The starting design was a 68-residue minibinder against a phage tail protein from a Pseudomonadota bacterium.

Target sequence: MIYRNFYKTISDGTIDLDSDTIKVMLCDGSYVPDISHEFKSHITGEVTGTGYTAGGATLANKSIVLDGNESKFDADDVIWGGSTLTARFAVMYASTGVDATSPLIGVWDFGSDKSTNNSAFELTWSSTGILRFKAAA

Starting binder: KQELIYDNLLEGLESIDYEDEIYKEFIEELKEAKSIKARQKVFAEKFEEFEELFEDVIELPPPEVKIA

Folding the sequences together gives this model.
């Protein structure tokens, strides 16, 4: 699910995927995804546990490339190694260093609780990218 | 490059078969914007009227969750 405000922030330049720090945080099932949420400060239920740092992981080796007549945003997969946590959602956002001004991008629902016990929690991005900007449907 | 995103957003929105005179004007304003900042301003002014159409041109593919 894409947060409604992301369509604005990507279009008006508030978010610059090339230069901004893009982070992915994990939330447990107490979070209720709300399309009208706009900033990281609106997010509840961030996980705690060994191997996880509050705020989540920063995307590394970000790229924006043409894939046919579409652009794709891509990055390295995200791994929380040696982790002990339970998560239901991943939330992506642009971090300004202040939660109240860090705009939200999207949220993934894993469909069920996913748990690690001193092991790796990995988000493997689709081969089609993290985000796609399509010329047509 | 963020500029690729703007180019594809314009192409995607332009290709949508949406019969609305204000929408057609919005697309023409985007095409006539001479700078990235001018294009961003046009998006900011008209975004709320056409928010629904952006759902058709931006996709968030699902990742795989792997637990070791």
């Amino acid at each position: 699910m894409i947060y409604r405000n992301f369509y604005k922030t990507i279009s008006d330049g508030t978010i610059d995927l090339d230069s901004d720090t893009i982070k992915v945080m994990l939330c447990d099932g107490s979070y209720v995804p709300d399309i009208s949420h706009e900033f990281k400060s609106h997010i509840t239920g961030e996980v705690t546990g060994t191997g996880y740092t509050a705020g989540g992981a920063t995307l590394a080796n970000k790229s924006i490339v043409l894939d046919g007549n579409e652009s794709k945003f891509d990055a390295d997969d995200v791994i929380w190694g040696g982790s002990t946590l339970t998560a239901r959602f991943a939330v992506m956002y642009a971090s300004t260093g202040v939660d109240a001004t860090s705009p939200l991008i999207g949220v993934w629902d894993f469909g069920s609780d996913k748990s690690t016990n001193n092991s790796a929690f990995e988000l493997t991005w689709s081969s089609t990218g993290i985000l796609r900007f399509k010329a047509a449907a | 490059k963020q500029e690729l995103i703007y180019d594809n957003l314009l192409e995607g929105l332009e290709s949508i078969d949406y019969e609305d005179e204000i929408y057609k004007e919005f697309i023409e304003e985007l095409k006539e914007a001479k700078s990235i900042k001018a294009r961003q301003k046009v998006f900011a002014e008209k975004f709320e009227e056409f928010e629904e159409l952006f759902e058709d041109v931006i996709e968030l593919p699902p990742p795989e969750v792997k637990i070791a």

Binder helix 1 lay against the target's I10, I64 and F133, while helix 3 covered the target helix from R4 to D12. The binder's tail ran along the target as two strands, pairing backbone to backbone first with R132 and then with T124, E122 and A120. All structures and binding outcomes here came from computation, and none was measured.

## Design 1: K66->R

Binder K66, in strand 2, paired with the backbone of target E122 and rested against E122 and T124. The computed result was essentially unaltered binding, and the mutation was dropped. Arginine lost T124 but kept the pairing, which probably mattered more.

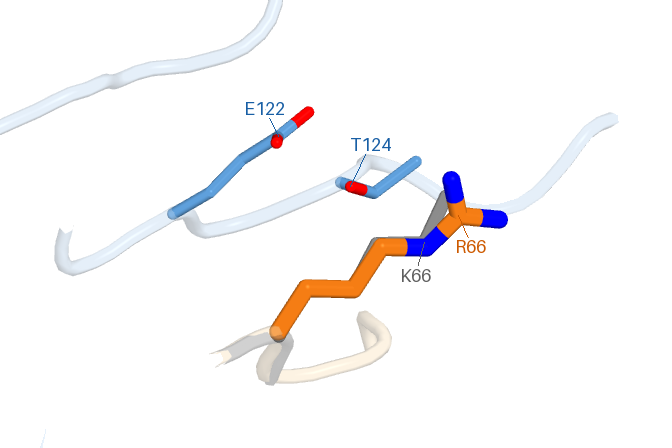
K66->R near target E122 and T124, with the old side chain gray, the new one orange and target residues blue. Only one of the repeated predictions is pictured each time, with dashes for its possible hydrogen bonds; the text goes by what most predictions agree on, which may be fewer bonds.

## Design 2: N8->S + E55->K

In helix 1, N8 touched target E70 and hydrogen-bonded to S71 and F133; in helix 3, E55 leaned on target Y7. With both mutations, the binder was expected to bind more tightly, and this became the best design so far. S8 bonded to both the side chain and backbone of S71, while K55 stayed on Y7. The shorter serine may have fitted better, but neither mutation was tested alone.

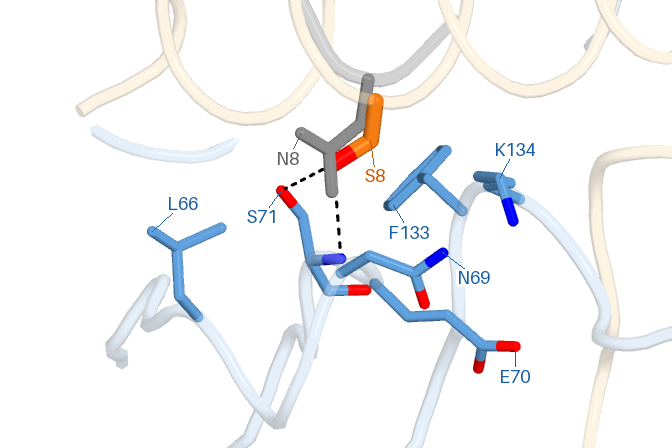
N8->S beside target E70, S71 and F133.

## Design 3: A68->V

The terminal A68 hydrogen-bonded through its backbone to target S119 and A120. Given valine there, the target was predicted to find the binder an unchanged partner, so alanine stayed. Only the A120 pairing survived at this position, suggesting that the extra bulk found little use.

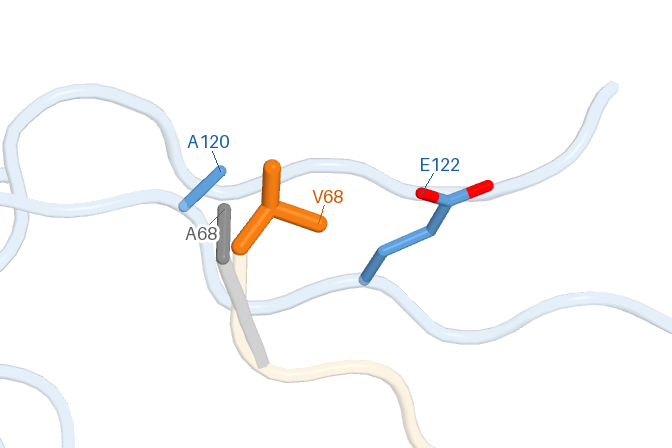
A68->V near target A120 and E122.

## Design 4: K1->D + A68->V

Binder K1 touched target I64 and bonded through its backbone to D18, while A68 held S119 and A120. Computed binding was about the same, and neither mutation was kept. The backbone bonds persisted at both ends, perhaps explaining why aspartate was tolerated near the like-charged D18.

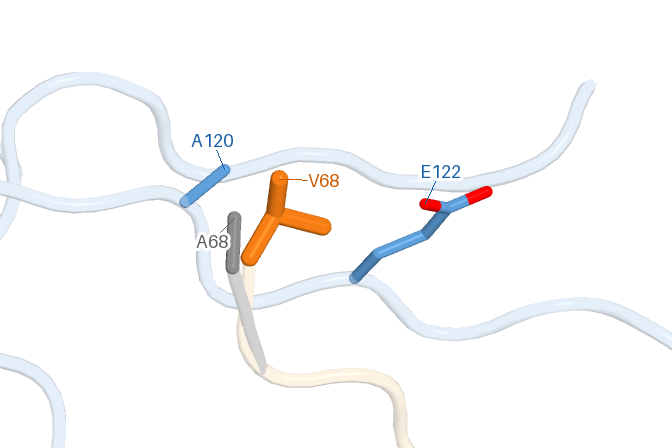
A68->V with target A120 and E122.

## Design 5: E51->N + I58->E + E59->Q

E51 in helix 3 formed a salt bridge with target R4. In strand 1, I58 nestled against target I2, Y7 and F133, and E59 paired with R132. This binder was expected to bind less tightly and was set aside. N51 lost R4, and the strand apparently slipped by a residue: E58 took over the R132 pairing, while Q59 moved to target M1 and I2. A charge probably suited the hydrophobic site of I58 poorly, though the lost salt bridge may also have counted.

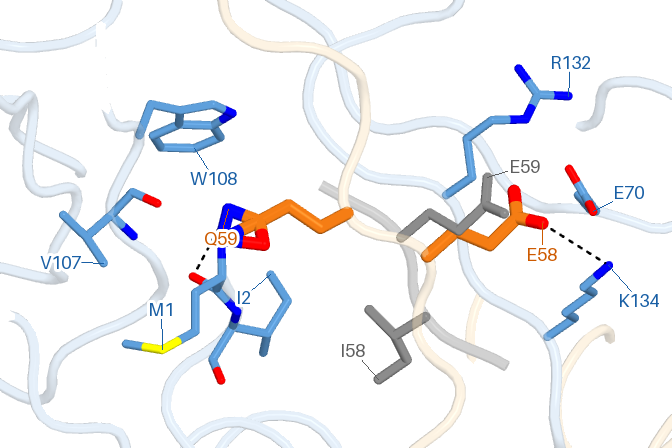
I58->E + E59->Q among target M1, I2, R132 and K134.

## Design 6: I5->V + G12->V + F54->Y

In helix 1, I5 sat among target I10, I64 and F133, and G12 grazed K134; F54 in helix 3 lay on target Y7. The prediction was a looser partner, and the mutations were discarded. V5 and Y54 kept the same neighbours, V12 reached target K134 and A135, and binder L9 lost F133. Valine at 12 may have nudged the helix away, but the cause was not isolated.

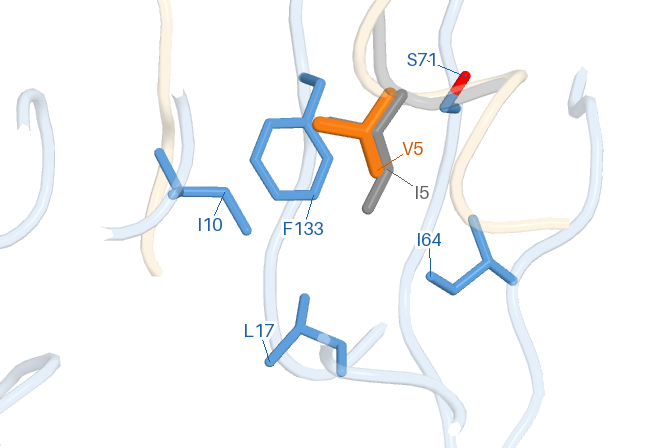
I5->V among target I10, I64 and F133.

## Design 7: K1->R + Q40->Y + E59->L

K1 met target D18 and I64, Q40 in helix 3 covered target D12 and G13, and E59 paired with R132. Computed binding was weaker, so none was retained. R1 gained a salt bridge to D18, Y40 lost G13, and L59 kept the pairing while touching target K134. Larger or greasier side chains may have suited these polar surroundings poorly.

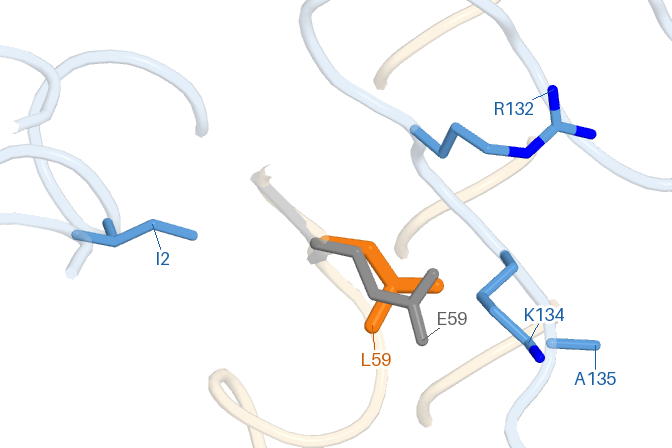
E59->L near target R132 and K134.

## Design 8: L4->Y + P61->Q + P63->A + K66->R

L4 in helix 1 lay along target I64, V65 and L66. Between the strands, P61 met target W108 and R132; P63 rested on W108 and W125, and K66 paired with E122. The binder was expected to bind more tightly, and all four were carried forward.

Q61 hydrogen-bonded to target T128 and paired with the I130 backbone, while binder P62 newly paired with S126. Y4 and A63 kept their predecessors' contacts. Proline lacks a backbone NH, so replacing it plausibly let the tail pair more fully. R66 had been neutral alone, but the others' shares were unresolved.

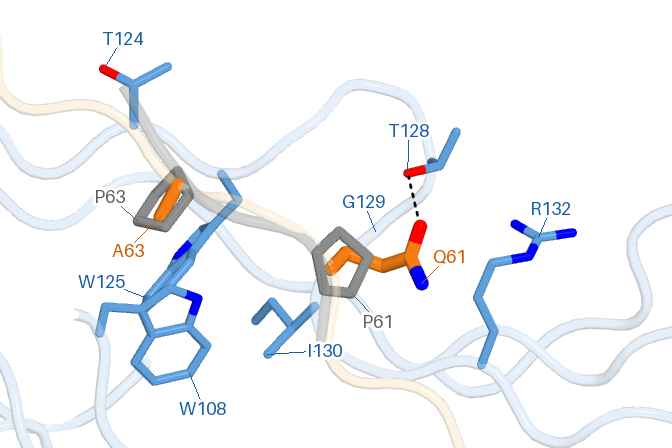
P61->Q + P63->A among target W108, W125, T128 and I130.

## Design 9: Q2->I

Q2, at the start of helix 1, hydrogen-bonded to the backbones of target I15 and L17. The target was predicted to find the mutant an equivalent partner, and glutamine stayed. Isoleucine gave up those bonds but still touched D16 and held D18 through its backbone, so the glutamine's bonds seemed dispensable.

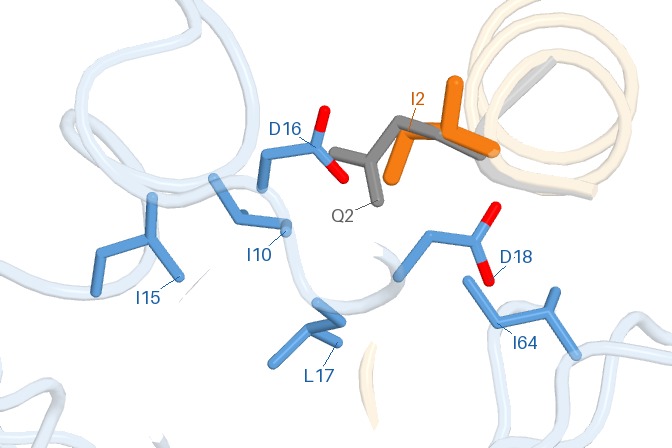
Q2->I beside target I15, D16, L17 and D18.

## Design 10: F54->I

The ring of binder F54 lay against target Y7. Computed binding was tighter, making this the best design so far. I54 only brushed Y7 and S11, but binder Y6 regained a bond to target I10, and L9 settled back onto F133. Removing the ring may have let the helices seat better, an indirect effect that local contacts did not explain.

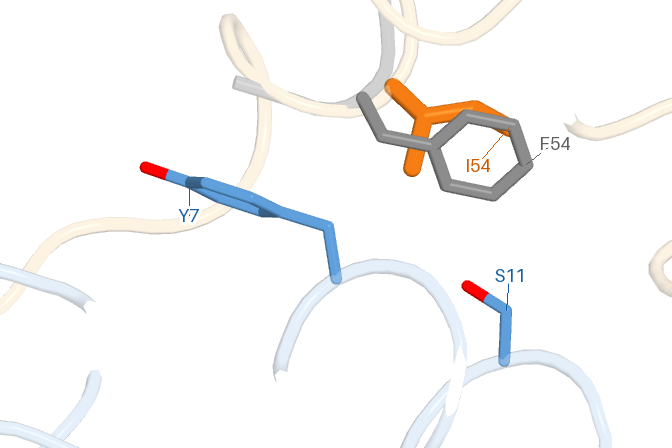
F54->I near target Y7 and S11.

## Design 11: E64->D + V65->L

In strand 2, E64 paired with target T124, and V65 faced target F110, K114 and F121. The binder was expected to bind just as tightly, and the pair was dropped. Both positions kept their contacts, suggesting that this hydrophobic patch accepted leucine as readily as valine.

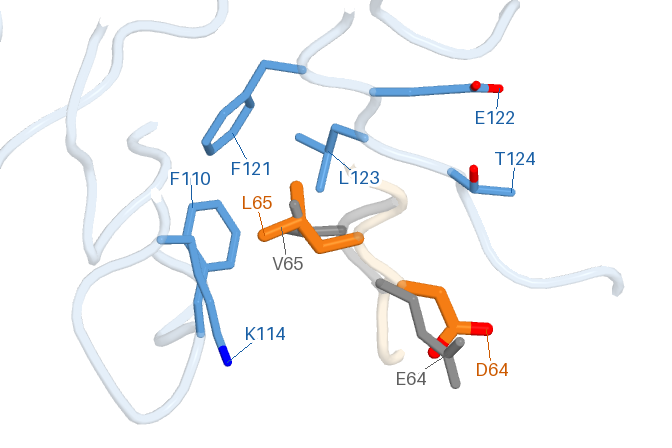
E64->D + V65->L along target F110, F121 and T124.

## Design 12: I5->L + A44->W + E59->D

I5 contacted target I10, I64 and F133, while A44 in helix 3 skimmed target D12. E59 paired with R132 and, in this background, formed a salt bridge with K134. The prediction was a far looser partner, and the design was discarded. L5 lost I64, the shorter D59 lost K134, and W44 pressed on D12. Poorer hydrophobic fit, the missing charge pair or crowding could each have contributed.

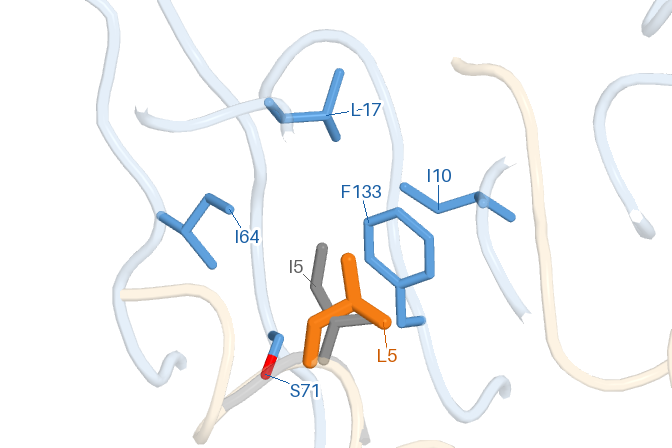
I5->L near target I10, I64 and F133.

## Design 13: S8->G + E64->A

Binder S8 hydrogen-bonded to target S71 and touched F133, while E64 paired with T124. Computed binding hardly moved, and neither mutation was kept. G8 lost the S71 bonds, whereas A64 preserved the pairing. Small size may therefore have mattered more at position 8 than the hydroxyl.

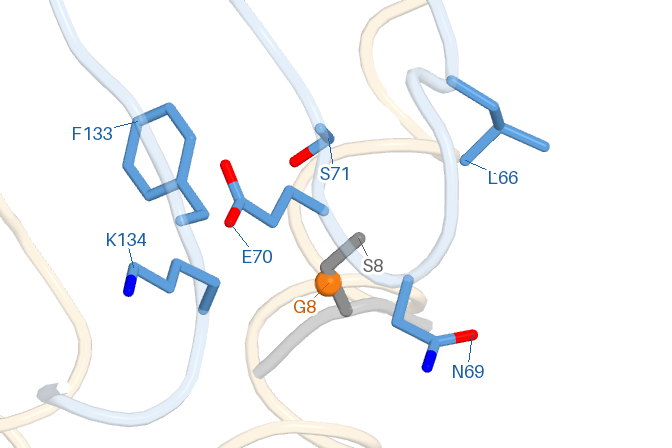
S8->G beside target S71 and F133.

## Design 14: Q2->I + L9->M

Q2 bonded to target I15 and L17, and L9 in helix 1 touched target F133. With these mutations, the binder was expected to bind more tightly, and both were kept. Binder I2 retained only its backbone bond to D18, and M9 stayed on F133. Since Q2->I had been neutral in an earlier background, flexible methionine fitting against the ring was the likelier cause, though no new contact showed it.

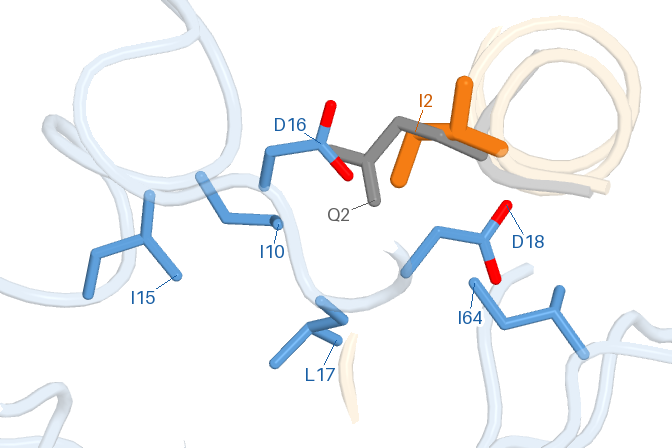
Q2->I near target I15, L17 and D18.

## Design 15: Y4->L + S8->A + E64->K

Binder Y4 covered target I64, V65 and L66, S8 bonded to S71, and E64 paired with T124. The target was predicted to find this an unchanged partner, so it was not pursued. L4 matched the tyrosine's contacts, A8 kept only F133, and K64 still paired. Tolerance of a charge reversal suggested that position 64 worked through its backbone.

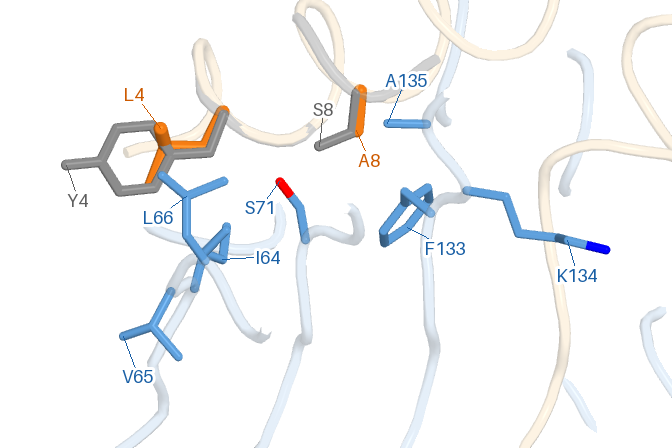
Y4->L + S8->A near target I64, L66, S71 and F133.

## Design 16: I67->L + A68->V

At the end of strand 2, I67 touched target S115, T116 and F121, and A68 held S119 and A120. Computed binding was about the same, and both were dropped. L67 shifted to K114 while keeping F121, and V68 traded S119 for E122, apparently an even exchange.

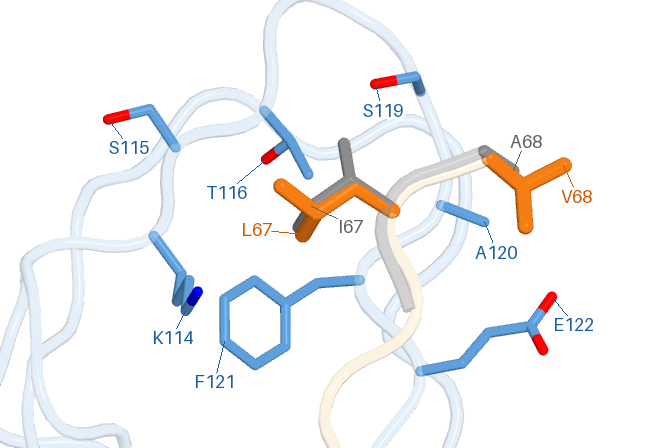
I67->L + A68->V near target K114, A120, F121 and E122.

## Design 17: G12->Y + F43->N

Binder G12 lay just within reach of target K134, and F43 in helix 3 rested on target S11. This binder was expected to bind far less tightly and was set aside. Y12 met target K134 and A135, and N43 bonded to S11, but the start of helix 1 lost contacts with target I64 and D18. As with valine, bulk at 12 may have displaced the helix, although losing the F43 ring could also have been costly.

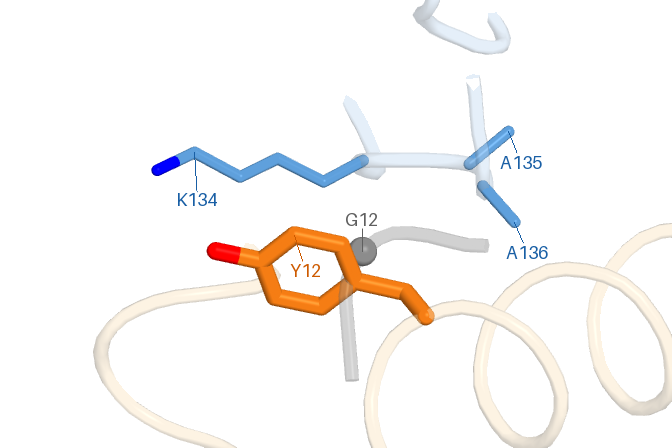
G12->Y against target K134 and A135.

## Design 18: K1->D + D56->L + I67->L

K1 now paired with the backbone of target I64, D56 in helix 3 had no lasting target contact, and I67 touched target S115, T116 and F121. The prediction was a tighter partner, and all three were kept. D1 preserved the pairing, L67 lay on K114 and F121, and L56 still made no lasting contact. D1 and L67 had each appeared in neutral designs, hinting that leucine at 56 stabilized the helix, but the contacts did not explain the gain.

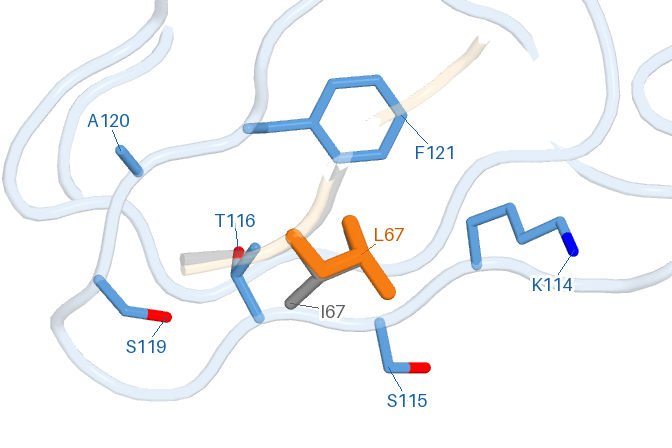
I67->L beside target K114 and F121.

## What the target wants

Design 18 was the best overall, predicted to bind far more tightly than the start, with a confidently modelled interface.

Final binder: DIEYIYDSMLEGLESIDYEDEIYKEFIEELKEAKSIKARQKVFAEKFEEFEELIKLVIELQPAEVRLA

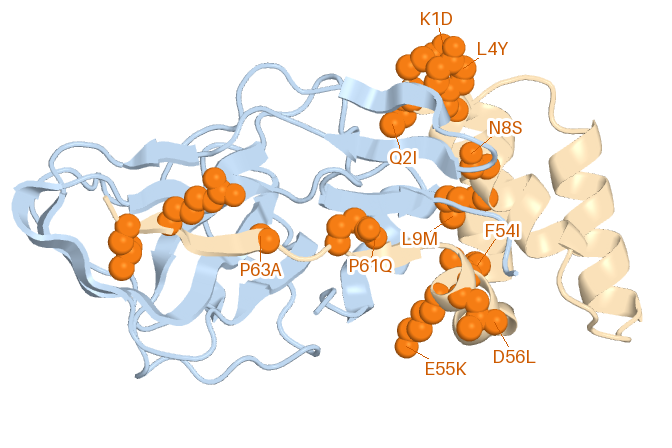
The final complex, with the target pale blue, the binder pale orange and side chains that differ from the start as orange spheres.

The predictions favored a tail that paired extensively with the target's backbone, with glutamine at binder position 61 and alanine at 63 replacing prolines. Beneath that pairing, hydrophobic side chains covered the target's aromatics: binder I58 on Y7 and F133, L60 and A63 on W108, and valine or leucine at 65 with isoleucine or leucine at 67 on F121. Positions 64, 66 and 68 tolerated the substitutions tried.

In the binder's helices, the predictions favored I5 and M9 against target F133, leucine or tyrosine at 4, a small residue at 8 and isoleucine rather than an aromatic at 54. F43 and F47 remained against the target helix.

They argued against bulk at binder positions 12, 40 and 44, a charge at 58, and replacing I5, F43 or E59. Those mutations were only tried in combinations, so they mark risks rather than established causes.